Designing a minibinder against a phosphohistidine phosphatase

The target is a phosphohistidine phosphatase from a Phycisphaerae bacterium, possibly one domain of it: MGRLLLMRHAKSSWSKPGLSDHDRPLNDRGLRDAPRMGAWLDEQGLRPDRILSSTALRARTTAELVASTWESSPDVHLYQELYLSTPQTMLETIMSECREEECILLVAHNPGVEDFIHATTACLEGCPTAVIASLSFEKSWMDILKSPTATLDAIWRPKELPSTQSR

The starting design is a 63-residue minibinder: SEISAEELREAIMRFLEALRKTSNSEERRALRRKIFAAVIALAEATEEEEEDEDEEEDEEEDV

Computed backbone of the complex, before any changes:
Amino acid sequence: MGRLLLMRHAKSSWSKPGLSDHDRPLNDRGLRDAPRMGAWLDEQGLRPDRILSSTALRARTTAELVASTWESSPDVHLYQELYLSTPQTMLETIMSECREEECILLVAHNPGVEDFIHATTACLEGCPTAVIASLSFEKSWMDILKSPTATLDAIWRPKELPSTQSR
Amino acid sequence: SEISAEELREAIMRFLEALRKTSNSEERRALRRKIFAAVIALAEATEEEEEDEDEEEDEEEDV
Repeated sequence: MGRLLLMRHAKSSWSKPGLSDHDRPLNDRGLRDAPRMGAWLDEQGLRPDRILSSTALRARTTAELVASTWESSPDVHLYQELYLSTPQTMLETIMSECREEECILLVAHNPGVEDFIHATTACLEGCPTAVIASLSFEKSWMDILKSPTATLDAIWRPKELPSTQSR
Repeated sequence: SEISAEELREAIMRFLEALRKTSNSEERRALRRKIFAAVIALAEATEEEEEDEDEEEDEEEDV
């Protein structure tokens, strides 16, 4: 039984001519939102044991910024197959790369993120950039394809986060 | 004597590039901390309010 934190990359930019889609950077909003989401995860006690990301610059940068908010974090592992990937590919990557981790973070793209949540939980959720969904799976990561059914425990969007209450 | 927003964006990109090139775990963590500090400074230097008109949800598909 394990937790998947499924994240759509933070807001990106189209302002630089000559860049491919794969290499579009985060814009200033994305540069602010990604670390806010990382700090939020830390406040919830939800730091992952493993981080998987698409190779796309916007996804990789999101993952790195999230991890930068923690005192200690695993390295970000990059997978070309997660670029613009489907739920099936996301499940296959998890099955191939994860074993005993209690909590993993996967950073990828829409519509794959929305489709993954729908396919595994039956929930239809709007997934703006930098959204994080917490999904609990009953099967081990190695067996995830046998029953890829999850519970949507929470979904956090940057514009909906509460302000800090620590005085 | 202040660092401009453009300089901060450039610093973040340099630190991220360095992060991609190093495999030493301690060095990677130090770079992550520098990146986070620069992001905080960038948010302060731009003084953005909440507005989101030009940051509304992107309707383009990720292809």

The site centers on two target helices, one carrying D28, L31, R32 and P35, the other R60, E64, S68 and T69. On one side is a loop containing D75, on the other a basic region around R8, H9, R24 and R58. The binder lays its first two helices against the helical face and extends an acidic tail toward the basic region. All structures and outcomes here are model predictions, not measurements.

Trial 1 applies L42F/T46L/E55L to the starting design. The variant is predicted to bind much more strongly, and it becomes the current lead. On binder helix 2, F42 keeps leucine's packing on target L31 and also reaches D28, where L46 packs more fully than threonine did. Larger nonpolar side chains may cover this patch better. In the following loop, L55 gives up glutamate's contact with target R29, while binder R20 gains a hydrogen bond to target T61.

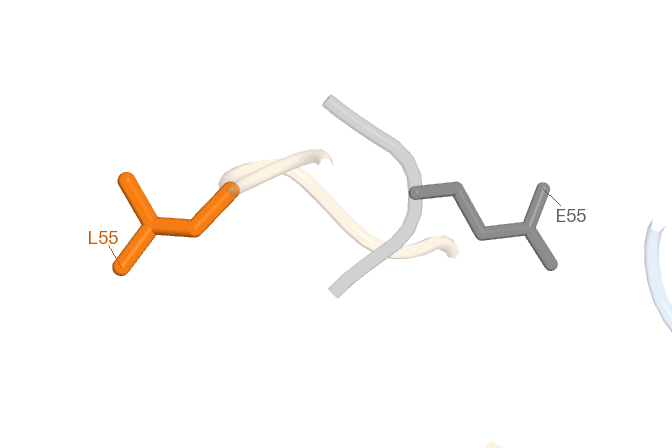
E55L with the old binder laid onto the new pose, old side chain gray and new orange; target residues, blue in close-ups, are too distant to appear. In every panel, a dashed line is a polar contact in that particular model; a bond that most other predictions lack is treated as absent in the text.

Trial 2 is E50L/D62N/V63A. In silico, it should lower affinity sharply, and no reliable pose emerges. In the current lead, tail residue D62 forms a salt bridge with target R24 and hydrogen bonds to S12, while V63 packs on target L84. Asparagine removes the charge and alanine trims the packing, and either could matter. Binder E50 had no lasting contact.

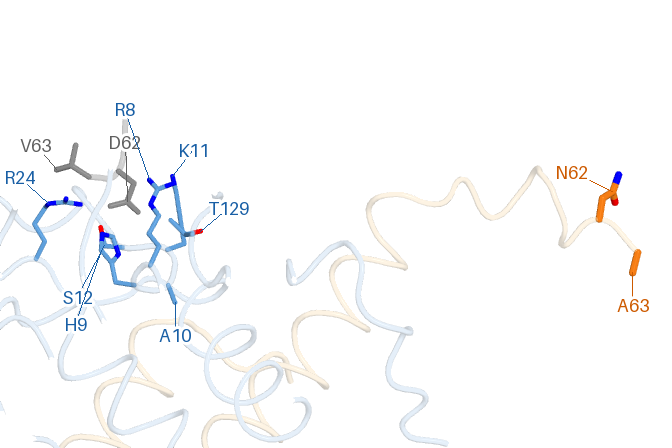
D62N/V63A laid onto the earlier design's pose, with target R8, H9, S12 and R24.

Trial 3 is F42Y/E44H/D62Q. The interface is plausibly far less stable. Binder Y42 still packs on target L31 and hydrogen bonds to D28, and position 44 stays out of contact. Neutral Q62 loses the R24 salt bridge and the S12 bonds, suggesting that this basic region prefers a carboxylate.

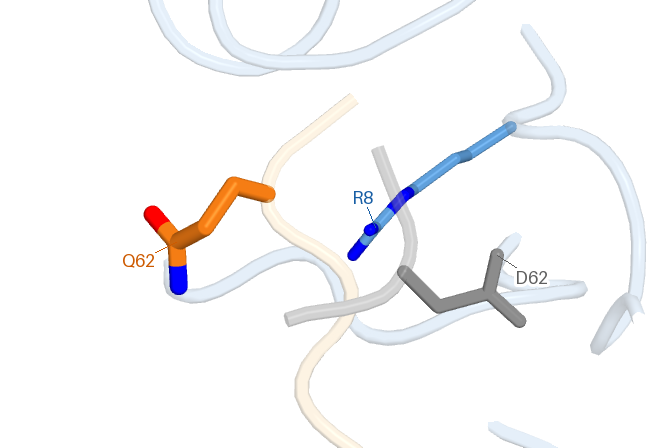
D62Q with the old binder laid onto the new pose, beside target R8.

Trial 4, R20A/R29Y/A43L, is expected to bind much more weakly. On binder helix 1, R20 hydrogen bonds to target T61 and pairs with E64, which may outweigh the like charge of nearby target R60. Alanine can do neither. Binder L43 only grazes target R32, where alanine packed, and Y29 finds no partner.

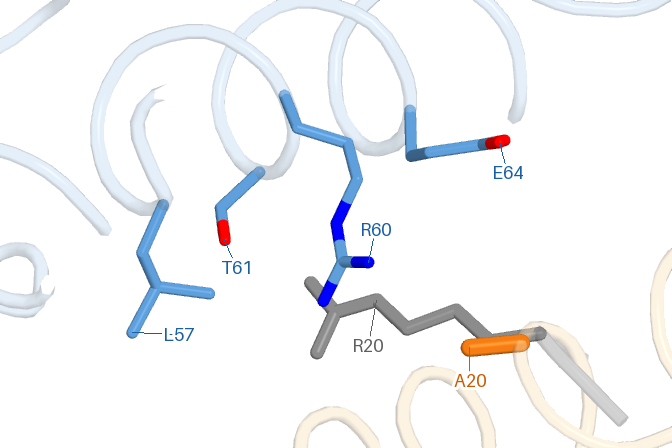
R20A with target L57, R60, T61 and E64.

Trial 5 is R32F/F36Q/E50Q. In silico, it should lower affinity. Binder F32 packs on target A67 and S68 but cannot reproduce arginine's salt bridge to D75. Next along helix 2, Q36 scarcely reaches target T69, on which the ring rested. Both losses could contribute, while position 50 remains free.

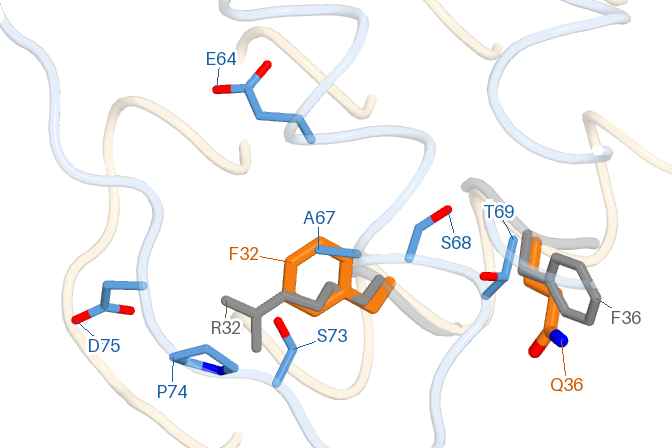
R32F/F36Q with target A67, S68, T69 and D75.

Trial 6 is L16Y/A43W/D62E. The interface is plausibly much less stable, with no dependable pose. Binder L16 lay against target E64 and L65, and A43 against target R32, so large rings may crowd both places. Glutamate keeps the charge at binder position 62, but its extra length could misplace it.

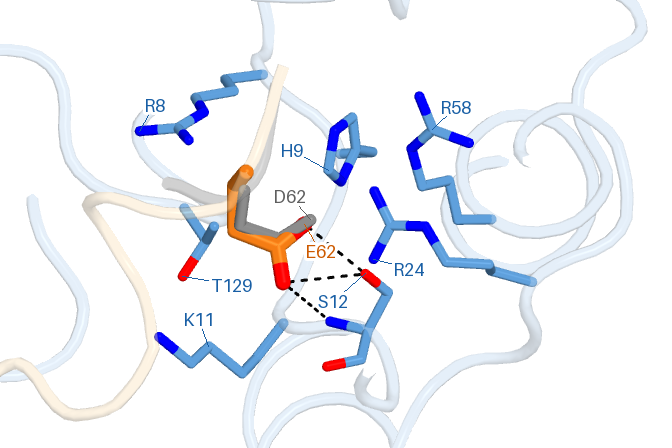
D62E with target R8, S12, R24 and R58.

Trial 7, R29Q/F36Y/D58Q, is predicted to bind more strongly, and it becomes the current lead. Binder R29 only brushed target E71, whereas glutamine packs on S72 and hydrogen bonds to the backbone of W70, E71 and S73. An amide can both donate and accept hydrogen bonds, which suits exposed loop backbone. Binder Y36 extends its packing from target T69 to S68, and Q58, in helix 3, gains a backbone hydrogen bond with target K11. The three edits share the credit.

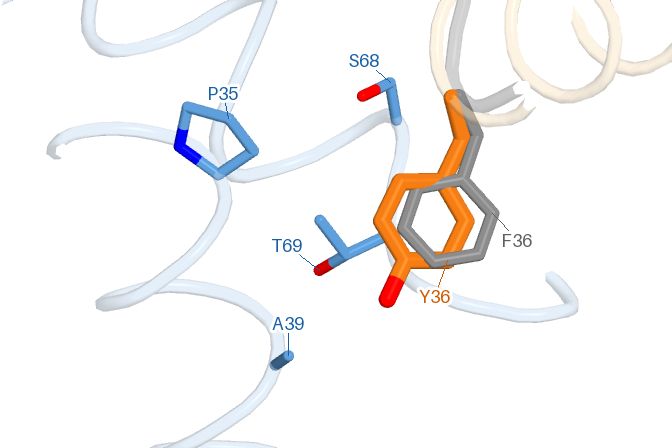
F36Y with target P35, A39, S68 and T69.

Trial 8 is V39L/F42K/E53V. In silico, it should reduce affinity greatly. Binder L39 adds target L65 to its packing on P35, but K42 abandons D28 and L31, and V53 has no steady contact. Helix 1 also rearranges its contacts, with binder R20 losing T61. The missing ring at 42 is a likely contributor.

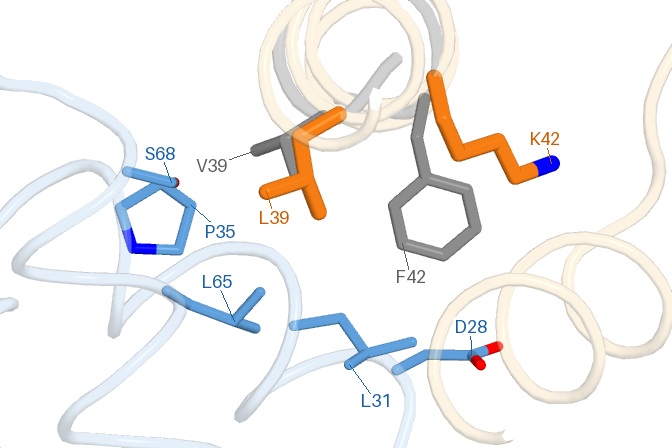
V39L/F42K with target D28, L31, P35 and L65.

Trial 9 is V39N/Q58L/E60I. The interface is plausibly as stable as before, and the current lead stays. Binder N39, close to valine in size, still packs on target P35, so size may matter more than polarity here. Binder L58 loses the bond to target K11 and, like I60, merely skims it.

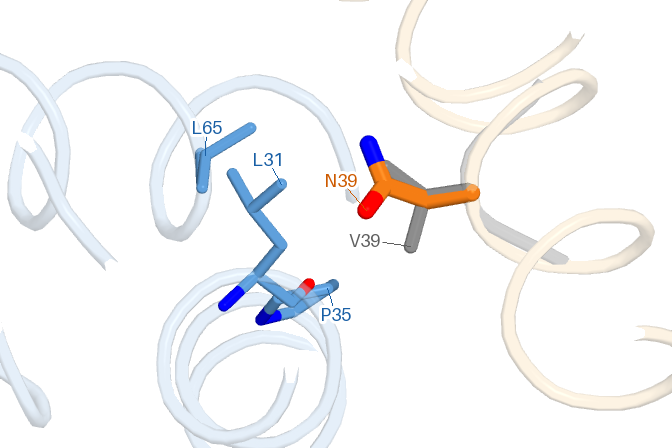
V39N with target L31, P35 and L65.

Trial 10, R20S/V39A/Q58N, is expected to bind more weakly. Binder A39 still meets target P35, while N58 leaves K11. Since the K11 bond also vanished in trial 9 without evident cost, suspicion falls more on binder S20, which is too short to keep arginine's links to target T61 and E64.

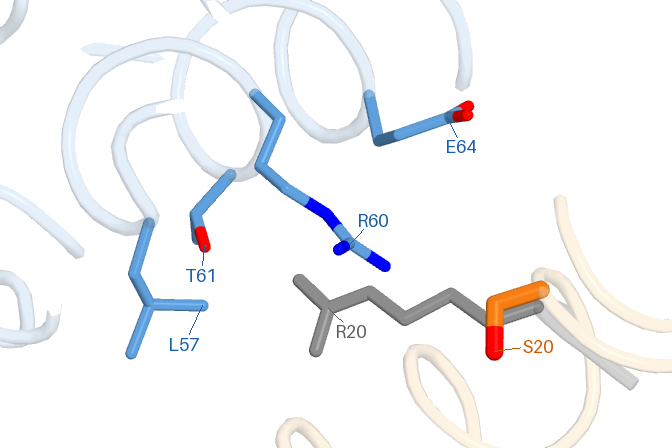
R20S with target R60, T61 and E64.

Trial 11 is Y36H/E57Y/E61W. In silico, it should not appreciably alter affinity, so the current lead stays. Binder H36 packs on target S68 and T69 as tyrosine does, suggesting that a flat ring is what counts. On helix 3, Y57 only brushes target K11 and W61 finds no partner, much like the glutamates they replace.

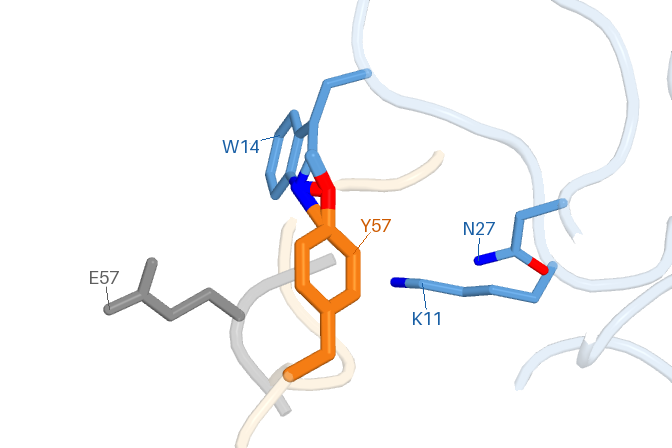
E57Y with the old binder laid onto the new pose, near target K11, W14 and N27.

Trial 12 is R28L/R32Q/A43I. The interface is plausibly far less stable, and the binder cannot be placed with confidence. Binder R28 and R32 both form salt bridges with target D75, and neutral replacements probably remove that anchor. Isoleucine also adds branched bulk where binder A43 only just touched target R32.

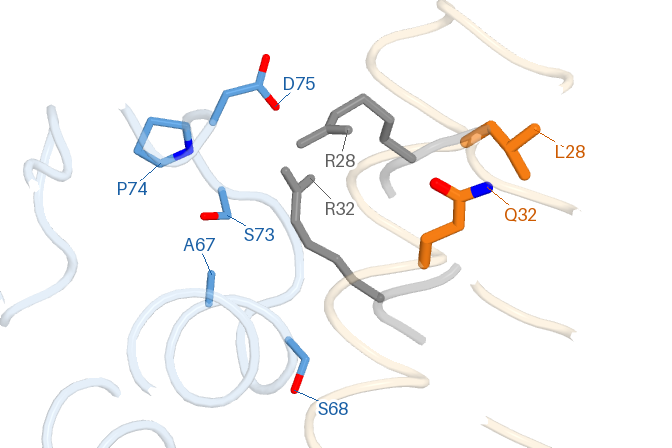
R28L/R32Q laid onto the earlier design's pose, with target S68, S73 and D75.

Trial 13, R20A/Y36L/V63D, is predicted to bind far more weakly. Valine at the binder's tip hardly touched the target, whereas D63 forms a salt bridge with R8 and hydrogen bonds to H9 and N110. However, binder A20 loses target T61 and E64, and L36 loses S68. The tail's gains apparently fail to offset losses along the helices.

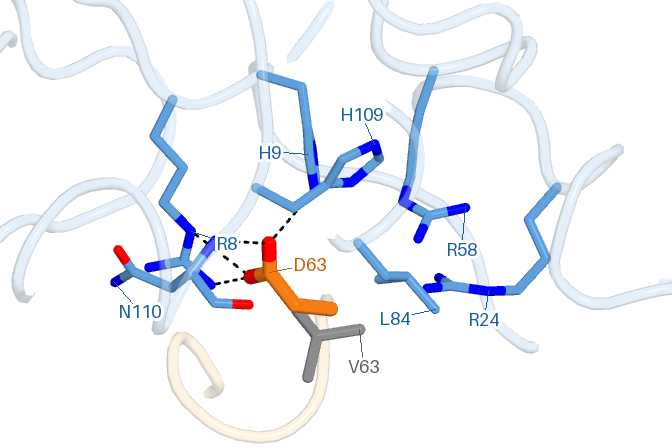
V63D with target R8, H9, R58 and N110.

Trial 14 is I35Q/F42H/V63T. In silico, it should lower affinity steeply, and no trustworthy pose results. Binder I35 packed on target S68, F42 lay on D28 and L31, and V63 grazed L84. All three become more polar, which may weaken the helix 2 packing, though no new contacts are available to confirm this.

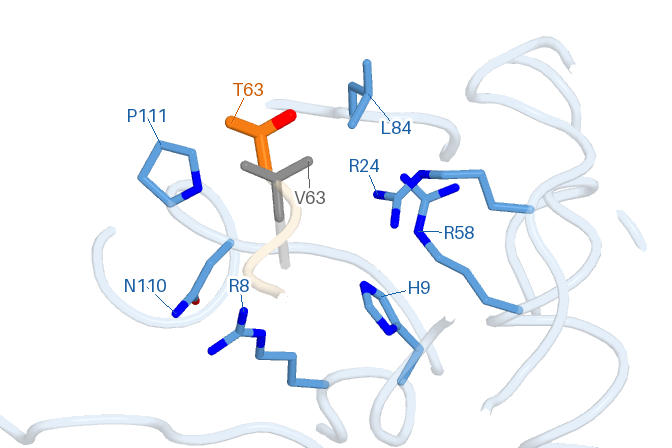
V63T with target R8, H9, L84 and N110.

Trial 15 is L19I/R20A/V63D. The interface is plausibly much less stable. Binder I19 packs on target E64 as leucine did, and D63 again engages R8, H9 and N110. With Y36 intact this time, the result points more toward the loss of binder R20, although a cost from D63 itself is not excluded.

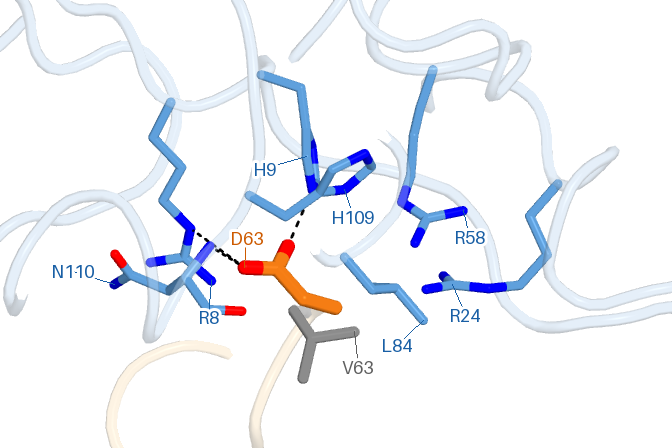
V63D with target R8, H9, H109 and N110.

Trial 16, R28E/F42D/E61R, is expected to bind much more weakly, and it yields no credible pose. Binder E28 replaces a salt-bridge partner of target D75 with a like charge, and D42 puts an acid where the ring covered target D28 and L31. Repulsion at both places is a reasonable explanation. Binder E61 had no steady contact to lose.

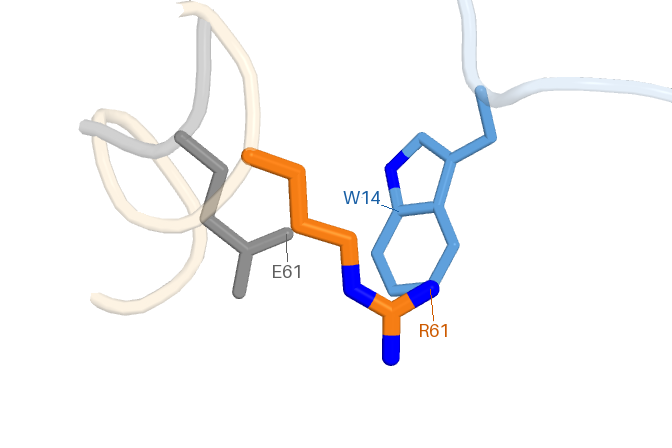
E61R with target W14.

Trial 17 is L16A/R32E/A43G. In silico, it should cut affinity heavily, leaving the pose uncertain. Alanine shortens the binder side chain that packed on target E64 and L65, and glutamate reverses a charge paired with target D75. Glycine at 43 may also loosen binder helix 2.

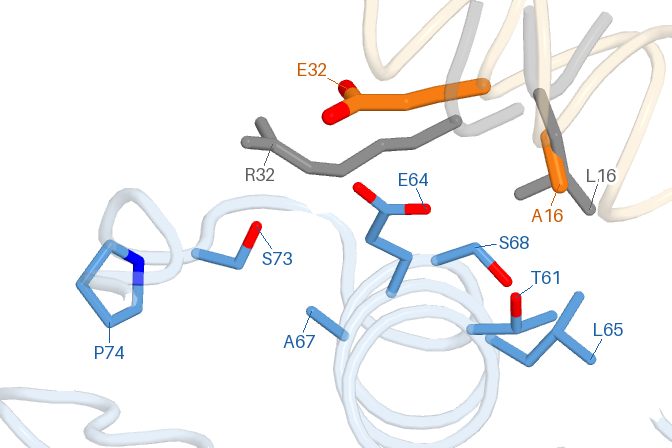
L16A/R32E with target E64, L65, S68 and S73.

Trial 18 is R33K/V39Y/E59Q. The interface is plausibly far less stable. Binder K33 and Q59 shed only glancing contacts, at target E71 and at R8 and K11 respectively. Binder Y39 keeps target P35 and adds packing and a hydrogen bond at target R32, but the pose shifts, with binder L16 losing E64 and R20 losing T61. The ring may be too large for valine's place.

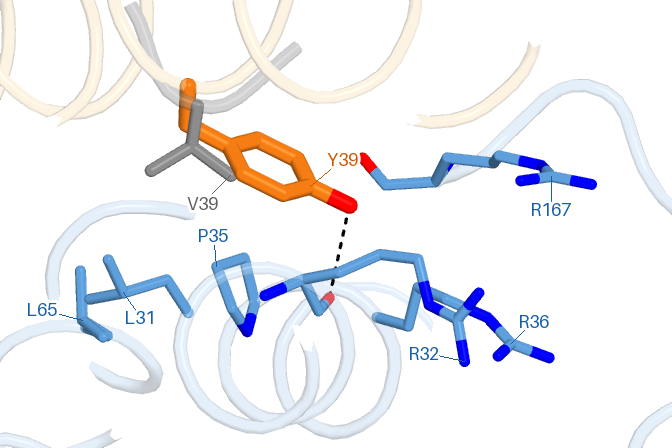
V39Y with target L31, R32, P35 and L65.

Trial 19, F42R/E61I/V63I, is predicted to bind much more weakly. Binder R42 forms a salt bridge with target D28 but gives up L31, and binder R20 loses T61 and E64. Meanwhile I63 packs on target L84 and gains backbone hydrogen bonds, and I61 grazes W14. A charge pair at 42 seems a poor substitute for nonpolar packing.

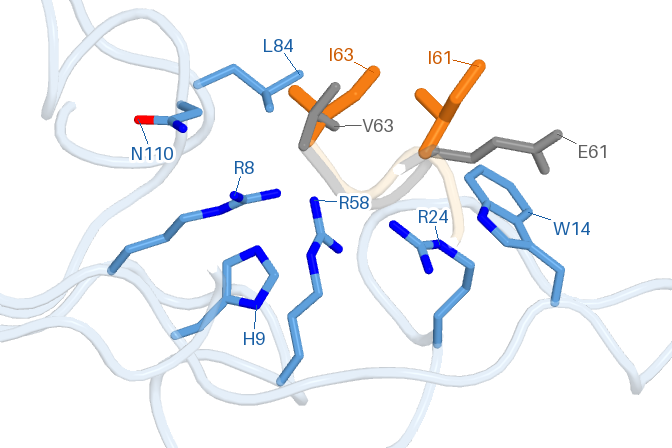
E61I/V63I with target H9, W14, R58 and L84.

The best design overall comes from trial 7 and carries R29Q/F36Y/L42F/T46L/E55L/D58Q. It has a confidently modelled interface and is predicted to bind far better than the start: SEISAEELREAIMRFLEALRKTSNSEERQALRRKIYAAVIAFAEALEEEEEDEDLEEQEEEDV

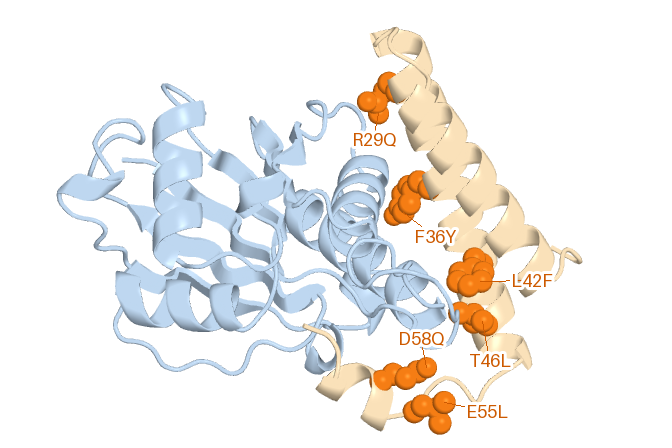
The final complex, with the target pale blue, the binder pale orange and side chains that differ from the start as orange spheres.

Because edits come in groups, each preference is an inference. The predictions favor a binder whose first two helices carry the interface. On helix 1, they favor leucine at 16 against target E64 and L65, and arginine at 20 to reach T61 and E64. On helix 2, they favor arginines at 28 and 32 for target D75, glutamine at 29 for the loop backbone, and a ring at 36 over S68 and T69. Further along, they favor a compact side chain at 39 on target P35, phenylalanine at 42 over D28 and L31, alanine at 43 and leucine at 46. In the tail, they favor aspartate at 62, which pairs with target R24 and R58 in the final model, while helix 3 appears fairly tolerant.

The predictions disfavor shortening binder R20, removing or reversing the charges facing target D75, placing polar or charged groups at 42, adding bulk at 39 or 43, and trading contacts on the helices for new ones at the tip of the tail.